Client: This site on ribonuclease VapC from Actinomycetota features a tryptophan on a strand. The target sequence is: MELRDAGARRWLLLDKSALARSGRLDPALGSPCLCAITRLEMLYSARSADAYEQLETELDVFHELSIDAETIAIARTAQRELAAQAHHRVPIPDLLIAACAQQHQAALLHLDRHYDVLARVLAFTPLRLEPRSPAVGG

The starting nanobody, numbered sequentially rather than by an antibody scheme, is: EVQLVESGGGLVQPGGSLRLSCTASGMDSDDNIMGWYRQAPGNQRELAATINSRGYTYYADSVKGRFTISRDKNTVYLQMNSLKPEDTAVYYCHLVIPEDRTYAYEYWGQGTQVTVSS

Folding the sequences together gives this model.
């Protein structure tokens, strides 16, 4: 795979599972970033106040795509369209992350089948990770 | 035009230390992310450490506690202590400049070799 010396790269929006693997991501896929939903989901999993603060500081390194009124409008339209297919019961975090990806024209790196459902009504580039390998640290 | 100039690589014994530096010239941005990726022969390039303009840092698990990333405006440093043979790799300076809500600009250095062997 050829790495570029310079150039515009689309954002690569990470969901929770992709963020956990961000240190091993192929840089040719795009420039990694978060949105507020990814941040909250990662922080939700912290088991102590100290772990929460450490993770919060680590996440602050990433660029963050906005969640705003446009994101919500996109998400509501997508949910309504899924309801016409009897599939509107996708998790709210996934809906908002996918809406954010469409709004910013970002690729979305994920391990979750819900994004296949969301791709029926939203225009984003889904990039599915292979199942996670055991961590190499430790 | 943006250019990244790296230095500080070399040959060191296990347990030794090296300090890498990278200066970004031609950059007109107060909001950017700099860091170091590394690539051993036959492997995919992987993140070692990254730091943004506000000083927040992120480290790969394999280097936590041994490597320290820091910056002075447009120059990023990687202090590598307690080096192991598995740290042997070409280390690439990396810069991301968010341009707008849809795109970032990404730049890479030429790479500097770090070799850890007896």
């Amino acid at each position: 795979m050829e790495l570029r010396d310079a150039g515009a790269r689309r954002w690569l929006l990470l969901d929770k599972s992709a963020l956990a693997r961000s240190g091993r991501l192929d840089p040719a896929l795009g420039s990694p970033c978060l949105c507020a939903i990814t941040r909250l989901e990662m922080l939700y999993s912290a088991r102590s106040a100290d772990a929460y603060e450490q993770l919060e500081t680590e996440l602050d390194v990433f660029h963050e795509l906005s969640i705003d009124a446009e994101t919500i409008a996109i998400a509501r339209t997508a949910q309504r369209e899924l309801a016409a297919q009897a599939h509107h019961r996708v998790p709210i975090p996934d809906l908002l992350i996918a809406a954010c990806a469409q709004q910013h024209q970002a690729a979305l790196l994920h391990l979750d089948r819900h994004y296949d459902v969301l791709a029926r009504v939203l225009a984003f580039t889904p990039l599915r990770l292979e199942p996670r390998s055991p961590a190499v640290g430790g | 035009e943006v250019q990244l100039v790296e230095s500080g690589g070399g040959l060191v014994q296990p347990g030794g230390s090296l300090r890498l530096s990278c200066t970004a010239s031609g950059m007109d941005s107060d909001d950017n992310i700099m860091g170091w990726y590394r690539q051993a022969p036959g492997n995919q390039r992987e993140l070692a450490a990254t730091i943004n303009s506000r000083g927040y840092t992120y480290y790969a698990d394999s280097v936590k506690g041994r490597f320290t990333i820091s910056r002075d405006k447009n120059t990023v440093y990687l202090q590598m202590n307690s080096l192991k043979p598995e740290d042997t790799a070409v280390y690439y300076c990396h810069l991301v400049i968010p341009e707008d809500r849809t795109y970032a600009y990404e730049y890479w250095g030429q790479g500097t070799q770090v070799t850890v062997s007896s």

Consultant: That is the target's Trp11, which meets the binder's CDR3, while CDR2 faces a helix around target Val61. Every structure and binding effect here is computed, not measured.

Client: Take P98L+R101Y+Y107L in CDR3. Pro98 rests on target Trp11 and His63, Arg101 bonds to Ser66, Asp68 and His104, and Tyr107 touches Ala6. This design and its parent bind about equally: true or false?

Consultant: False; predicted binding is far worse, with no reliable pose. Losing the Asp68 salt bridge or proline's rigidity could each contribute.

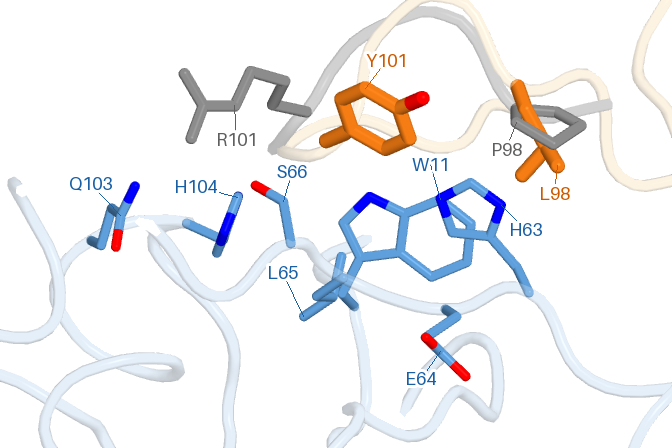
R101Y and P98L near target Trp11, His63, Ser66 and His104, with old side chains gray, new ones orange and target residues blue. Throughout, dashed lines are the polar contacts of just the one model drawn; the text follows the consensus of the predictions, so the two can differ.

Client: Rate R54Y+Y56F+T102G. In CDR2, Arg54 hydrogen-bonds to the backbone of target Asp60, and Tyr56 lies against target Thr57 and Asp60. In CDR3, Thr102 touches Gln105.

Consultant: It hurts badly in the prediction, and no dependable pose emerges. Tyrosine may not replace arginine's bond, and glycine may loosen CDR3.

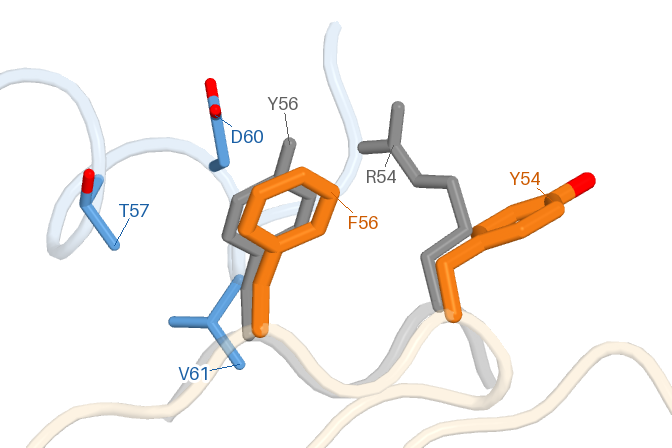
Y56F and R54Y near target Thr57, Asp60 and Val61.

Client: In CDR3, Val96 grazes target Trp11 and Ser31, Asp100 grazes Trp11, and Arg101 pairs with Asp68. I claim V96P+D100L+R101E binds better. Agree?

Consultant: I disagree; it is predicted to bind worse, with its placement uncertain. Glutamate could repel target Asp68, though the other substitutions may also matter.

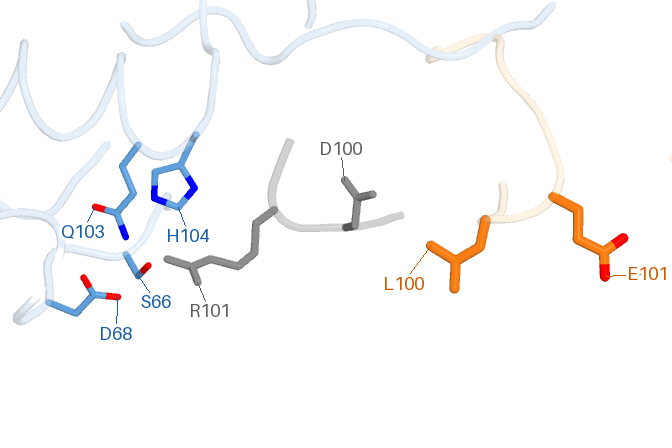
R101E and D100L, laid onto the parent's pose, near target Ser66, Asp68 and His104.

Client: Thr102 touches target Gln105, while Glu106, also in CDR3, makes a salt bridge with Arg9 and a backbone bond with Gly7. My colleague thinks T102N+E106I binds more poorly. Is that so?

Consultant: No, it is predicted to bind more strongly and becomes the parent sequence. Asn102 adds a hydrogen bond to target Gln105. Ile106 loses the salt bridge but keeps the backbone bond and lies against Arg9 and Ser31. Branched residues suit strand pairing, so either substitution could explain the gain.

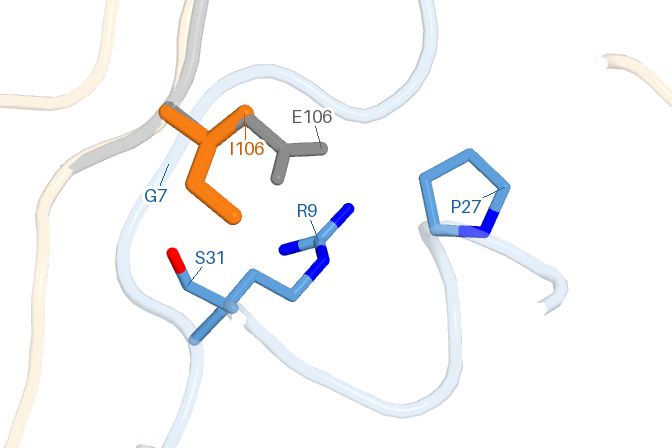
E106I near target Gly7, Arg9, Pro27 and Ser31.

Client: Tyr56 now covers target Thr57, Asp60 and Val61, and Pro98 sits on Trp11. Does Y56N+P98L weaken or strengthen the grip?

Consultant: It weakens the predicted grip greatly, leaving no trustworthy pose. Both designs containing P98L fare badly, which casts suspicion on it without isolating it.

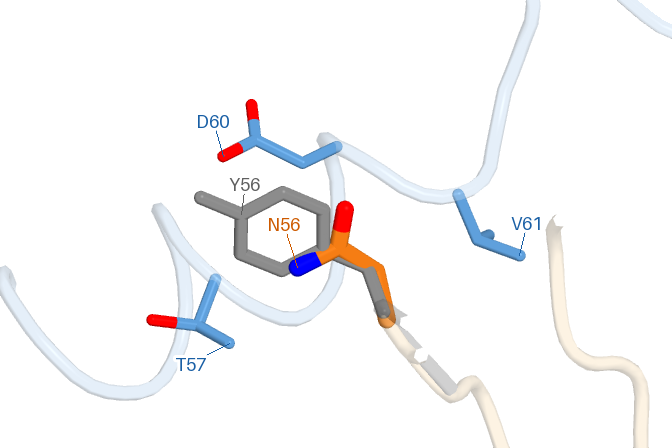
Y56N near target Thr57, Asp60 and Val61.

Client: Hypothetically, would T50E+R54F+Y58W in CDR2 make binding worse or better? Thr50 skims target Val61, Arg54 bonds to Asp60's backbone, and Tyr58 contacts Val61 and Phe62.

Consultant: Worse, by prediction. Trp58 keeps those contacts and Glu50 only skims Val61 and Phe62, while Phe54 finds no lasting partner. The lost hydrogen bond and extra negative charge near an acidic helix are plausible causes.

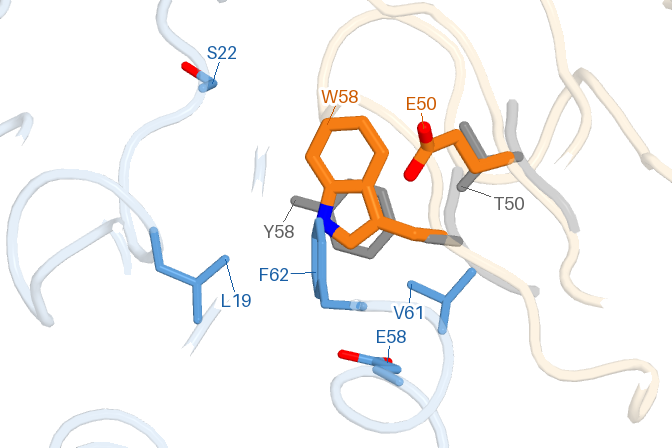
Y58W and T50E near target Leu19, Ser22, Glu58, Val61 and Phe62.

Client: Asp28 in CDR1 has no lasting contact, while Tyr56 and Tyr58 both lean on the target's Val61 helix. D28T+Y56F+Y58R binds about like the parent: true or false?

Consultant: False; it is predicted to bind better and becomes the parent sequence. Arg58 forms a salt bridge with target Glu58 and a hydrogen bond to Leu19's backbone, while still touching Val61 and Phe62. Phe56 rests on Asp60 and Val61, and Thr28 stays clear. Arginine's long, positively charged side chain is the likeliest contributor, though it is not tested alone.

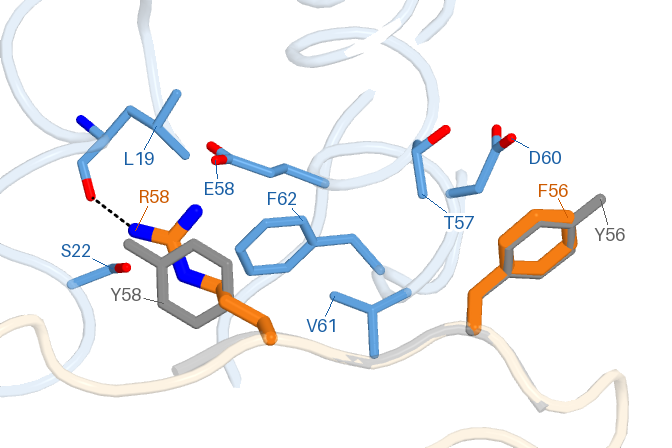
Y58R and Y56F near target Leu19, Glu58, Asp60, Val61 and Phe62.

Client: Rate V96L+A104V. Val96 brushes target Trp11 and Ser31; Ala104 in CDR3 pairs its backbone with Arg9 and touches Trp11.

Consultant: It hurts severely in the prediction, and the pose is unresolved. Both side chains grow, so crowding around target Trp11 may disrupt the strand pairing.

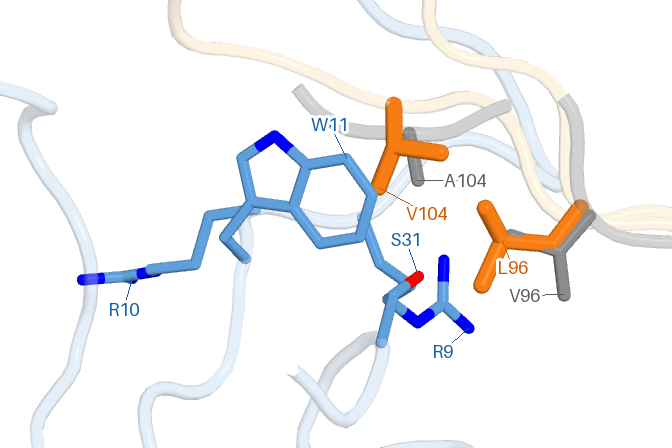
A104V and V96L near target Arg9, Arg10, Trp11 and Ser31.

Client: Arg58 pairs with target Glu58, and Ile106 lies along Gly7, Arg9 and Ser31. I claim R58E+I106L binds better. Agree?

Consultant: I disagree; predicted binding is far worse, without a credible pose. Glutamate facing the target's glutamate probably repels it, but leucine's share is unknown.

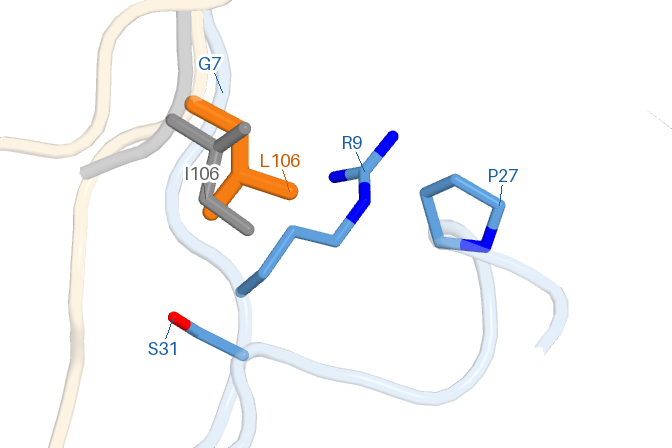
I106L near target Gly7, Arg9, Pro27 and Ser31.

Client: Tyr103 in CDR3 lightly touches target Ala8 through Trp11 and Gln105, and Ile106 contacts Gly7, Arg9 and Ser31. Does Y103L+I106V bind more poorly, as my colleague thinks?

Consultant: No, predicted binding is comparable, and the parent sequence stays. Leu103 rests on target Ala8, while Val106 keeps Gly7 and Arg9 but loses Ser31. The aromatic ring and the Ser31 contact both appear dispensable.

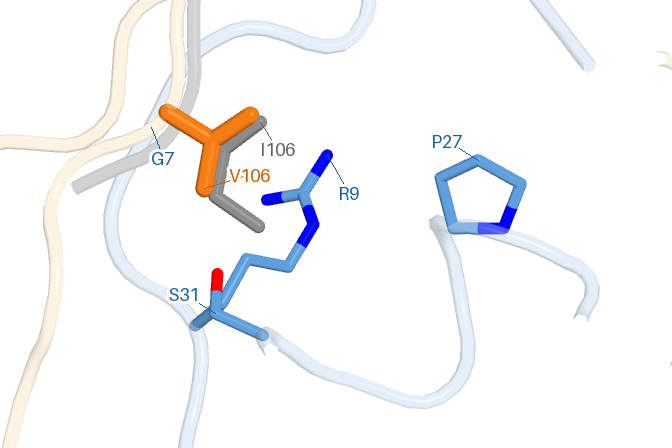
I106V near target Gly7, Arg9, Pro27 and Ser31.

Client: Does A104G+I106E weaken or strengthen the grip? Ala104 touches target Trp11, Ile106 touches Arg9 and Ser31, and both pair with the target's backbone.

Consultant: It weakens it in the prediction. The backbone bonds survive and the Arg9 salt bridge returns, but the Trp11 and Ser31 contacts go, as does binder Arg54's bond to Asp60. That salt bridge apparently cannot offset the lost packing or glycine's flexibility.

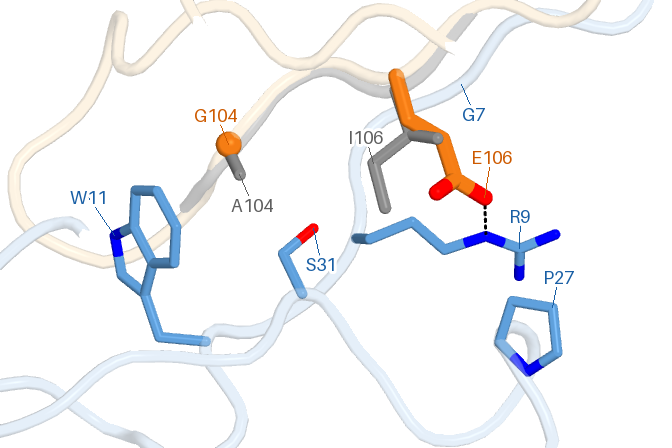
I106E and A104G near target Gly7, Arg9, Trp11 and Ser31.

Client: Asn52 in CDR2 bonds to target Asp60's backbone and touches Val61; Tyr105 in CDR3 covers Ala8. Would N52L+Y105N be worse or better?

Consultant: Much worse, as modelled, with no clear pose. Leucine's side chain cannot hydrogen-bond and asparagine offers less packing surface than tyrosine; either could be responsible.

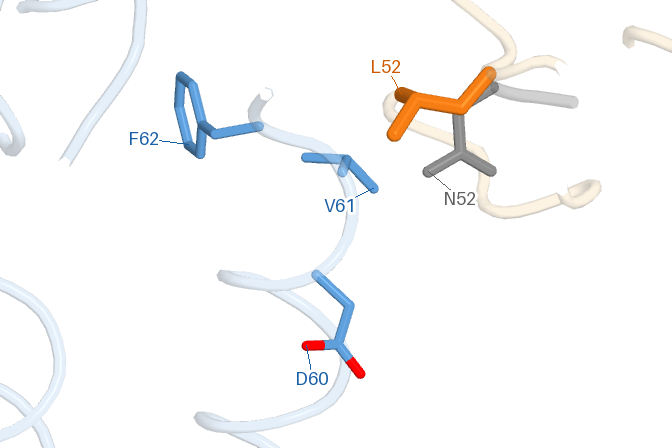
N52L near target Asp60, Val61 and Phe62.

Client: Phe56 rests on target Asp60 and Val61, binder Thr57 grazes the same helix, and Pro98 meets Trp11 and His63. F56L+T57Y+P98W binds about like the parent: true or false?

Consultant: False; it is predicted to be far worse, and its position is uncertain. Tryptophan may be too bulky beside target Trp11, although the CDR2 substitutions cloud that inference.

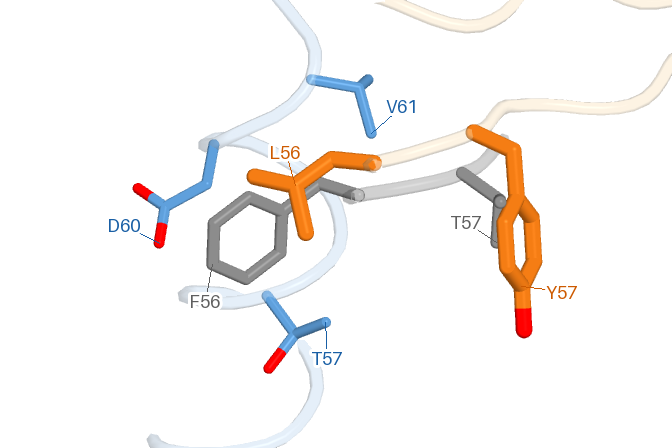
F56L and T57Y near target Thr57, Asp60 and Val61.

Client: Rate F56P+D100N. Phe56 touches target Asp60 and Val61, while Asp100 has no steady partner.

Consultant: It helps in the prediction and becomes the parent sequence. Asn100 hydrogen-bonds through its backbone to target Trp11. Pro56 touches only Asp60, and some contacts disappear elsewhere, including binder Asn52's bond to Asp60. The contacts do not fully explain the gain; a stiffer CDR2 or less negative charge might.

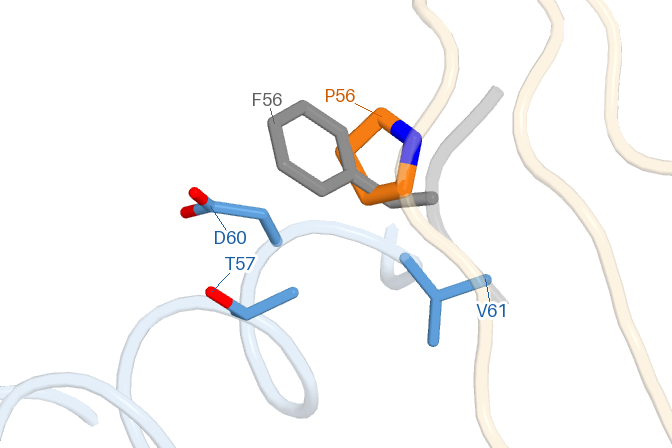
F56P near target Thr57, Asp60 and Val61.

Client: Binder Thr57 grazes target Thr57 and Glu58, and Pro98 sits against Trp11 and His63. I claim T57S+P98F binds better. Agree?

Consultant: I disagree; predicted binding is far worse, with no convincing pose. Every design replacing Pro98 suffers heavily, suggesting that its compact ring shapes CDR3 against target Trp11, though it never changes alone.

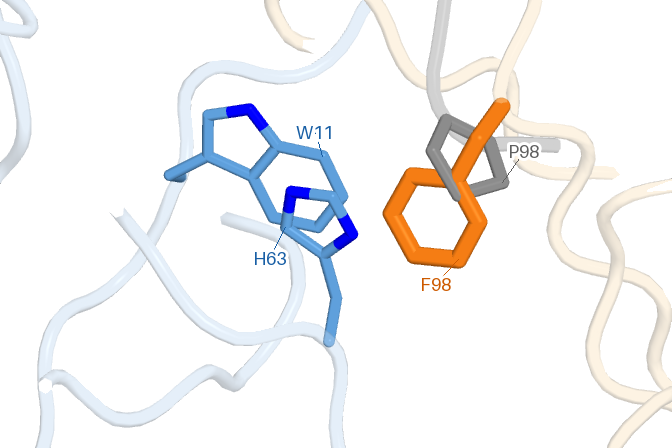
P98F, laid onto the parent's pose, near target Trp11 and His63.

Client: Which design is best overall?

Consultant: The one carrying D28T+Y56P+Y58R+D100N+T102N+E106I. It is predicted to bind far better than the start, with moderate confidence in its interface. Its sequence is: EVQLVESGGGLVQPGGSLRLSCTASGMTSDDNIMGWYRQAPGNQRELAATINSRGPTRYADSVKGRFTISRDKNTVYLQMNSLKPEDTAVYYCHLVIPENRNYAYIYWGQGTQVTVSS

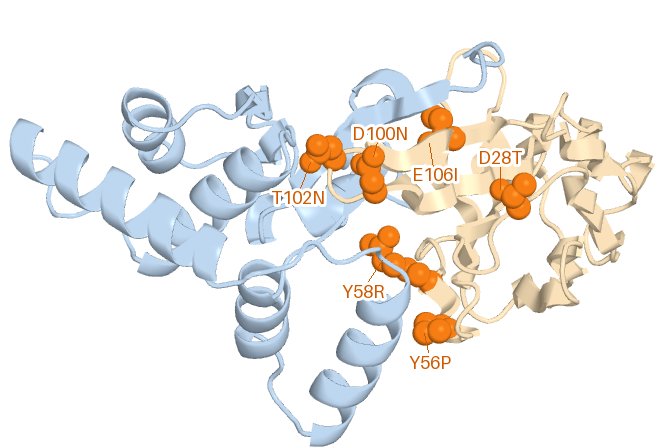
The whole final complex, with the target pale blue, the binder pale orange and side chains differing from the start as orange spheres.

Client: What does this target want from a binder?

Consultant: The predictions favor a CDR3 that pairs backbones with target Gly7 and Arg9, with small Ala104, branched isoleucine or valine at 106, and Tyr105 over target Ala8. They favor Pro98 against target Trp11, neutral Asn100 beside it, Arg101 reaching Ser66 and Asp68, and Asn102 by Gln105. Binder position 103 tolerates leucine.

In CDR2, they favor Asn52 and Arg54 bonding to the target backbone around Asp60 and Val61, and Arg58 near target Glu58, which framework Lys64 also pairs with. Position 56 needs no aromatic ring, since proline serves.

They disfavor acidic residues facing target Glu58 or Asp68, extra bulk around Trp11, and giving up those CDR2 hydrogen bonds. Because the substitutions come in groups, each single-position preference remains an inference.